# Designing a minibinder against thymidylate kinase

The target is bacterial thymidylate kinase: MQRLLLTLEGIEGSGKSTQAQRLKAFLDSRGIPSILTREPGGSPLGERIREMILTPGKEPLTPEAEVLLFLAARAQHVRRIIGPALDKGEVVICDRFTDATLAYQGGNGTISDELLRSLNRWATGAISPTRTYLIDVPVDVGLARAKRRRAQSAPDRFESEGAPFFEAVRKRYLEIARSESERFVVLRGTDPEEVVAHQIQKDVDSLLSGRTHNPSR

The starting binder, 69 residues long, is: GESRAERHRREFERVKATGDRDRLFAKFKELFEFALEALEAYERDPSPENERDVLAAFDLASQALRALA

Folding the sequences together gives this model.
């Protein structure tokens, strides 16, 4: 049985969490066993690491420390949550995964993309996404949406970054998507929510059809 | 006796001195697992001793990561 790891990616305010929830609901409506999870997080240790990464602190994280915290959360998440679910034949929907590390922590000259890819492969035990849905939005749209969703809450550490940071992240996501075009589906996050959801559901349907049509493999 | 952190530091410096990139990456993976264990111990018991282990483990892993860069 084909293992299906489906990941969602995008900058803050892109709508990826909403789309992940819609995809989970879609699979539930079809009676397809699945889990919805996220990174950093998913496991008890991972959720504490998420707090360390996202909470503004007195001392900024060094780039190496930040990468290590993401990798620690990921290693735990894969070993305790994602791997076992895939082994049971469940579809895994993951809100952010290895591509987020490349987009957010790569390209700044501190840690090479080659090293980041090697670390991701090590942390995941070579588990990789079957499909990645990149919800792409202009940075100003994403930041405005993220601010509205927070209402009276303080921004997290990444939400506190300026527009140039998110422009670089968006650019890097699009570069990854072009280099891995068979794995990536790029969606316009400015389209209506239900249009984006339908496009994702249509692609997932095609993956599920291949899964059932070829069961003896 | 020598702590786990002190042993890891000594071994890391030895491997680093060889210039052997495969051995350095293998040592980085050991330091990363040590850091994971330290975080789990700290989660269960946020004592000063466990906090020091987290800081030491992440320091070593960070140094190894820089050496691999």
């Amino acid at each position: 049985m084909q293992r299906l790891l489906l990941t969602l990616e995008g900058i803050e305010g892109s709508g990826k969490s909403t789309q992940a929830q819609r995809l989970k609901a879609f699979l539930d409506s079809r009676g397809i066993p699945s889990i919805l999870t996220r990174e950093p997080g998913g496991s008890p240790l991972g959720e504490r690491i998420r707090e360390m990464i996202l909470t503004p602190g007195k001392e900024p994280l060094t780039p190496e420390a930040e990468v290590l915290l993401f990798l620690a959360a990921r290693a735990q998440h894969v070993r305790r949550i994602i791997g076992p679910a895939l082994d049971k034949g469940e579809v895994v929907i993951c809100d952010r995964f290895t591509d987020a590390t490349l987009a957010y922590q790569g390209g700044n000259g501190t840690i090479s993309d080659e090293l980041l890819r090697s670390l991701n492969r090590w942390a995941t035990g070579a588990i990789s996404p079957t499909r990645t849905y990149l919800i792409d939005v202009p940075v100003d749209v994403g930041l405005a949406r993220a601010k509205r969703r927070r209402a009276q809450s303080a921004p997290d550490r990444f939400e506190s970054e300026g527009a140039p940071f998110f422009e670089a992240v968006r650019k890097r996501y699009l570069e990854i998507a072009r280099s891995e075009s068979e794995r990536f589906v790029v969606l316009r996050g400015t389209d209506p929510e239900e249009v984006v959801a339908h496009q994702i559901q249509k692609d997932v349907d095609s993956l599920l059809s291949g899964r059932t049509h070829n069961p003896s493999r | 006796g020598e702590s786990r952190a002190e042993r890891h530091r000594r071994e890391f410096e030895r491997v680093k001195a060889t210039g052997d990139r495969d051995r350095l990456f293998a040592k980085f993976k050991e330091l990363f697992e040590f850091a994971l264990e330290a975080l789990e111990a700290y989660e269960r018991d946020p004592s000063p001793e466990n906090e020091r282990d987290v800081l030491a483990a992440f320091d070593l892993a960070s140094q190894a990561l820089r050496a691999l860069a």

All structures and changes in binding described here are computer predictions, not laboratory measurements.

## Helices 2 and 3 of the binder

The first variant combines K29Q in helix 2 with L65M and R66K in helix 3. The starting binder cannot be placed reliably on the target, so the old residues have no assignable partners. Predicted binding after these swaps is about unchanged. The variant has no settled position either, and the starting design remains the parent sequence, the one on which further swaps are made.

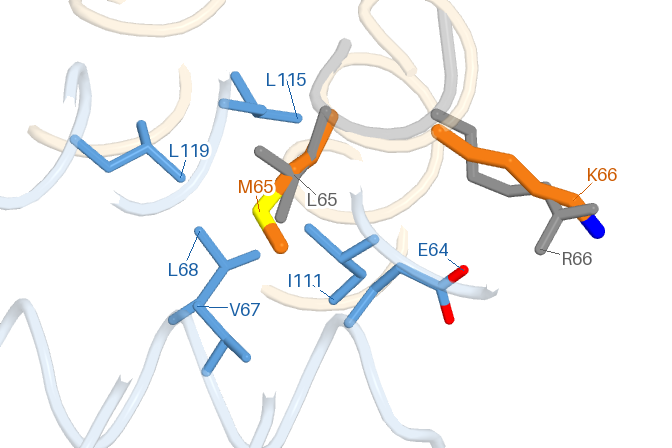
Binder swaps L65M and R66K are shown with target Glu64, Leu68 and Leu119, with old side chains gray, new ones orange and target residues blue. Only one of the repeated predictions is pictured each time, with dashes for its possible hydrogen bonds; the discussion ignores those that don't recur across predictions.

Next, L65I alone moves the branch point of this helix 3 side chain closer to the backbone. The binder ends up with about the same predicted binding as before. Its placement is still uncertain, and the swap is not kept.

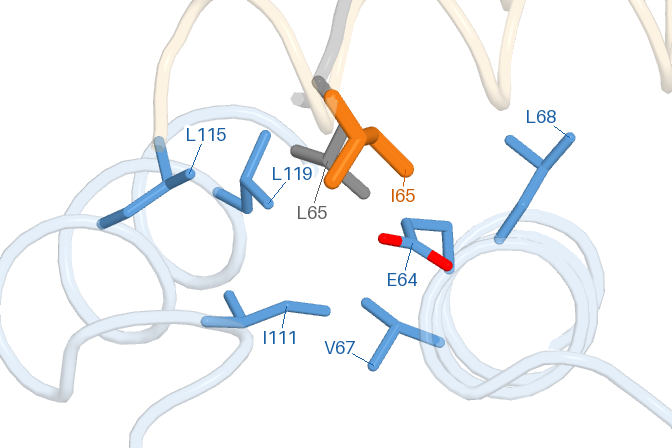
Binder swap L65I is shown with target Glu64, Leu68 and Leu119.

F25H and L39Y put polar rings into helix 2, while A61I enlarges a side chain in helix 3. Applied to the starting design, they yield a looser predicted binder. There are no dependable contacts to explain why, and the parent sequence stands.

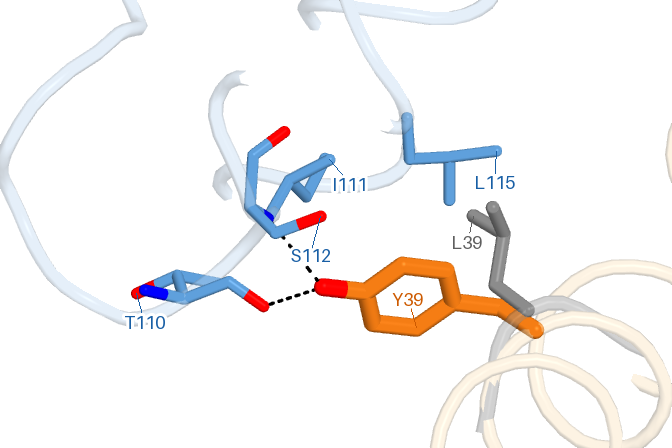
Binder swap L39Y is shown with target Thr110, Ile111 and Leu115, with the old binder overlaid on the variant's pose.

F28G removes a ring from helix 2, here together with L65I and R66K. What this trio does is boost predicted binding greatly, and it becomes the parent sequence. The binder now has a well-defined position. Its Ile65 rests against target Glu64, Leu68, Leu119 and Trp122, its Lys66 meets target Glu64, and its Gly28 just grazes target Trp122. The old ring may have left too little room for that tryptophan, but F28G is never tested alone, so the credit belongs to the combination.

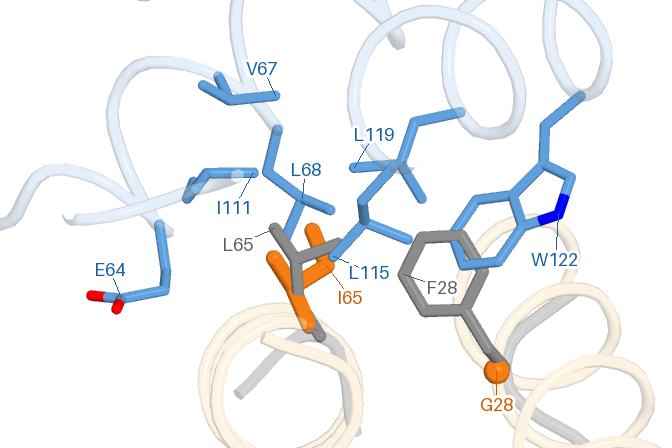
Binder swaps L65I and F28G are shown with target Glu64, Leu68, Leu119 and Trp122.

## Helix 3 and the patch around target Leu68

A61I enlarges a binder alanine that touches target Leu68. Predicted binding after this swap is reduced, so alanine stays. Binder Ile61 touches the same leucine, and binder Ile65 adds a contact with target Ile111. The contacts do not explain the loss, though the extra bulk may disturb a close fit.

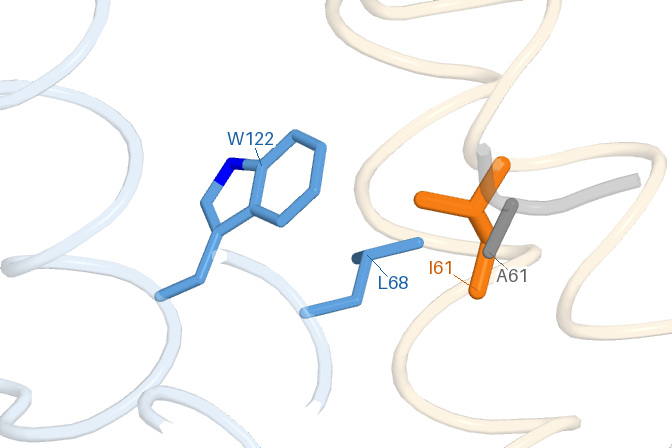
Binder swap A61I is shown with target Leu68 and Trp122.

I65M replaces the binder isoleucine lying among target Glu64, Leu68, Leu119 and Trp122. The binder ends up binding far worse in the prediction, and can no longer be placed with confidence. Methionine is also hydrophobic, so shape probably matters: a long, flexible chain may fill this patch less well than a compact, branched one. Isoleucine is retained.

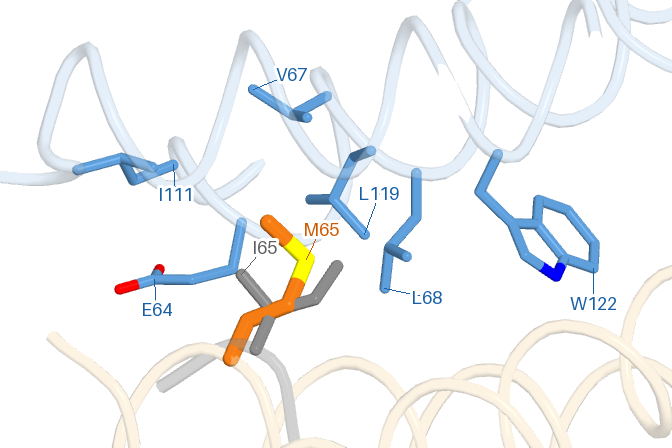
Binder swap I65M is shown with target Glu64, Leu68, Leu119 and Trp122.

## Helix 2, from target Trp122 to Leu45

K29L replaces a binder lysine that lies against target Trp122. This swap yields a much looser predicted binder, with no reliable position, and is dropped. Leucine might seem a natural partner for tryptophan, but this site may prefer a slender chain whose polar tip can reach water.

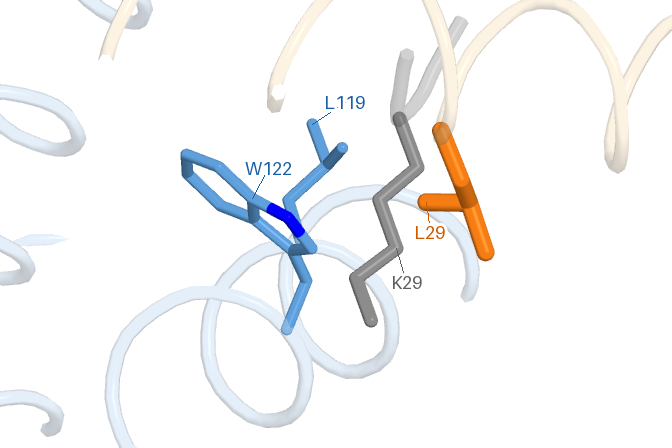
Binder swap K29L is shown with target Leu119 and Trp122.

E33R reverses the charge of binder Glu33, which forms a salt bridge with target Arg79. Its effect is to reduce predicted binding sharply, leaving the placement unresolved. The likely reason is that attraction gives way to repulsion between two arginines. Glutamate stays.

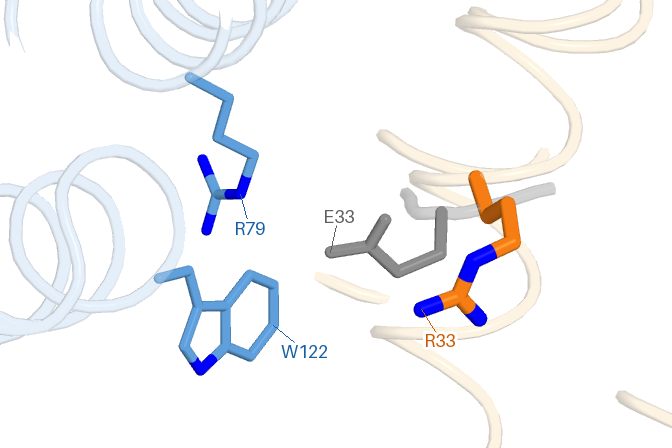
Binder swap E33R is shown with target Arg79 and Trp122.

F25R, G28A and F32A alter three binder neighbors of target Trp122. Binder Phe25 also touches target Ser118, and binder Phe32 covers target Leu71, Ala72 and Ala75. Predicted binding after these swaps is greatly reduced, and no clear pose remains. Losing two aromatic rings plausibly strips away much of the hydrophobic contact, although the added methyl at position 28 could contribute. None of the swaps is kept.

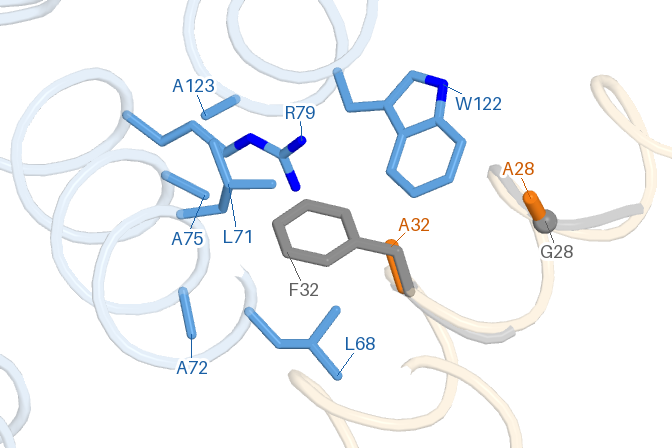
Binder swaps F32A and G28A are shown with target Leu71, Ala72, Ala75 and Trp122, with the variant overlaid on the parent's pose.

K29R, L39V and E43K come next. Binder Lys29 touches target Trp122, binder Leu39 and Glu43 both touch target Leu45, and the glutamate also pairs with target Arg48. The binder ends up with far weaker predicted binding and no dependable placement, so the parent sequence stands. Lysine may repel target Arg48, valine may fall short of target Leu45, or arginine may fit poorly at position 29; this variant cannot separate the three.

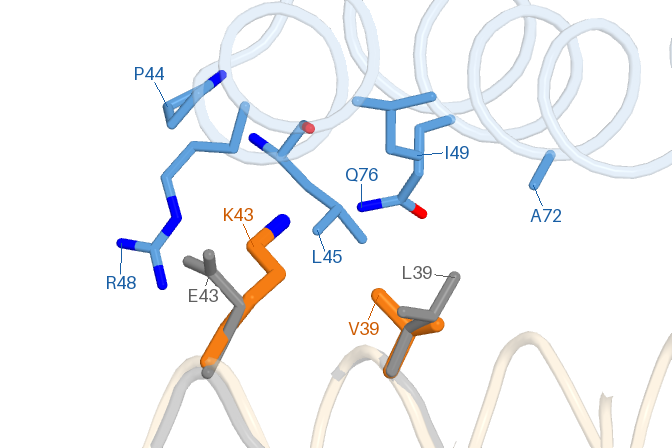
Binder swaps E43K and L39V are shown with target Leu45 and Arg48, with the variant overlaid on the parent's pose.

F25H, E33F and L36R change, respectively, the binder's ring on target Ser118 and Trp122, its salt bridge to target Arg79, and its leucine on target Ala72 and Ala75. Together they yield a much looser predicted binder and are discarded. The model finds no convincing arrangement. A charge pushed against two alanines, a missing salt bridge and a more polar ring could each play a part.

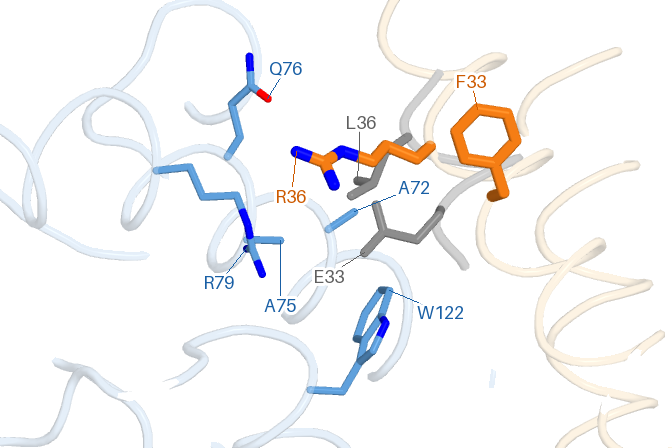
Binder swaps L36R and E33F are shown with target Ala72, Ala75 and Arg79.

K29Q, now on its own, replaces the binder lysine beside target Trp122 with a neutral amide. What it does is boost predicted binding, and it joins the parent sequence. Binder Gln29 still lies against the tryptophan, so the contacts alone do not explain the gain. Glutamine may help by shedding the charge while keeping the polar tip that leucine lacks. The same swap brought no evident gain within the first variant, which suggests that its value depends on the surrounding sequence.

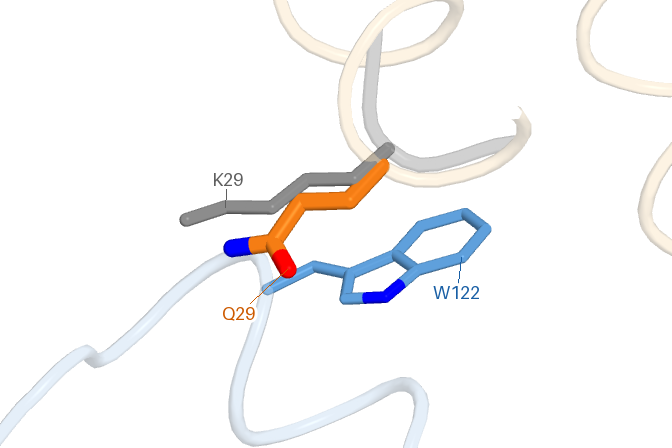
Binder swap K29Q is shown with target Trp122.

## Helix 2 around target Ala72 and Arg79

A35F puts a large ring in place of a binder alanine that has no consistent contact with the target. Predicted binding after this swap is improved, and it is carried forward. Binder Phe35 reaches target Leu68, Leu69 and Ala72, while binder Phe58 gains a contact with target Ala65. The ring probably covers hydrophobic surface that alanine is too short to reach.

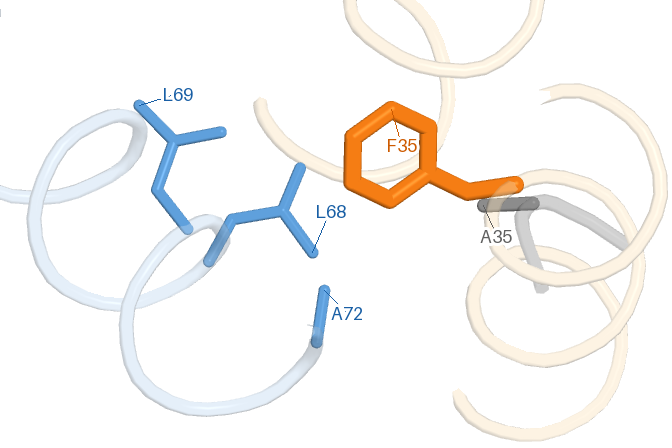
Binder swap A35F is shown with target Leu68, Leu69 and Ala72.

F25Y and Q29F change two binder residues resting on target Trp122, and L36N changes the leucine over target Ala72 and Ala75. The binder ends up binding far worse in the prediction, so the parent sequence is kept. Binder Tyr25 hydrogen-bonds to target Ser118, binder Phe29 touches target Ser118, Leu119 and Trp122, and binder Asn36 leaves the alanines for that tryptophan. Among other shifts, binder Phe32 loses target Ala72, Ala75 and Ala123, and binder Arg44 approaches the like-charged target Arg80. The new contacts apparently cannot make up for disturbed central packing, though no single swap can be blamed.

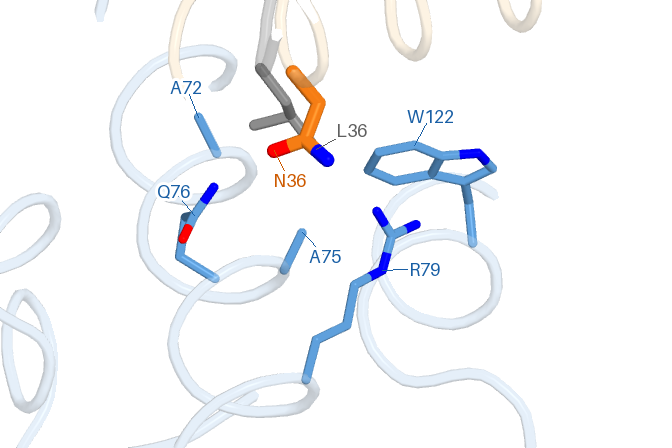
Binder swap L36N is shown with target Ala72, Ala75 and Trp122.

E33L replaces the binder glutamate paired with target Arg79 by an uncharged side chain. This yields a looser predicted binder and is not kept. Binder Leu33 only brushes the arginine, so the missing salt bridge is the likely cost. The loss is milder than with E33R on an earlier parent, consistent with removing an attraction being less harmful than reversing it.

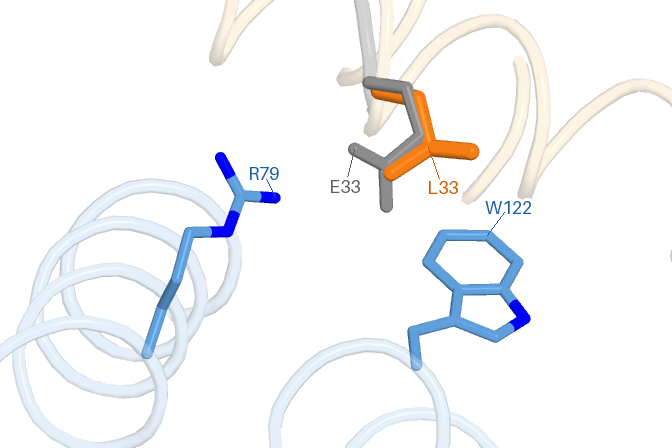
Binder swap E33L is shown with target Arg79 and Trp122.

## The whole interface

The best design carries F28G, K29Q, A35F, L65I and R66K, and is predicted to bind far better than the start: GESRAERHRREFERVKATGDRDRLFAKGQELFEFFLEALEAYERDPSPENERDVLAAFDLASQAIKALA

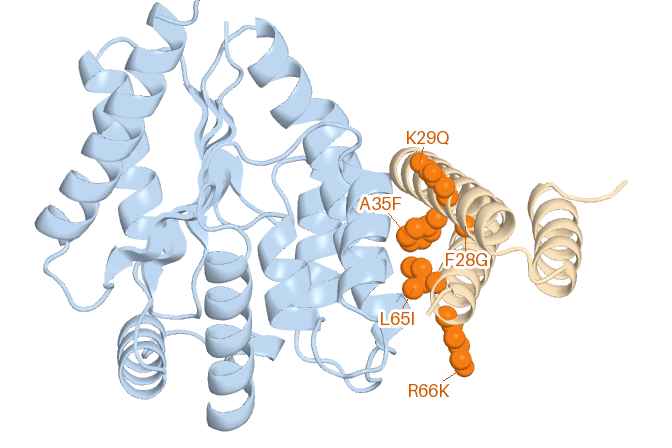
The final complex is shown with the target pale blue, the binder pale orange and the side chains that differ from the start as orange spheres.

The predictions favor a hydrophobic binder face over target Leu68, Ala72, Ala75 and Trp122. Helix 2 supplies aromatic rings at positions 25, 32 and 35 and a leucine at 36. Helix 3 adds Phe58, a branched Ile65 and the binder's own Leu68. Small residues accompany them: alanine is preferred to isoleucine at 61, and Gly28 is favored as part of a set with Ile65 and Lys66.

Around this core, the predictions favor neutral, polar glutamine at binder position 29 and acidic residues facing the target's arginines. Binder Glu33 pairs with target Arg79, and binder Glu40, never varied, pairs with target Arg80. Binder Leu39 and Glu43 extend the interface to target Leu45.

The clearest things to avoid are leucine at 29, loss or reversal of the charge at 33, isoleucine at 61 and methionine at 65. Combined swaps also argue, less directly, against shrinking binder Phe32, making position 36 polar or charged, and placing a positive charge at 43.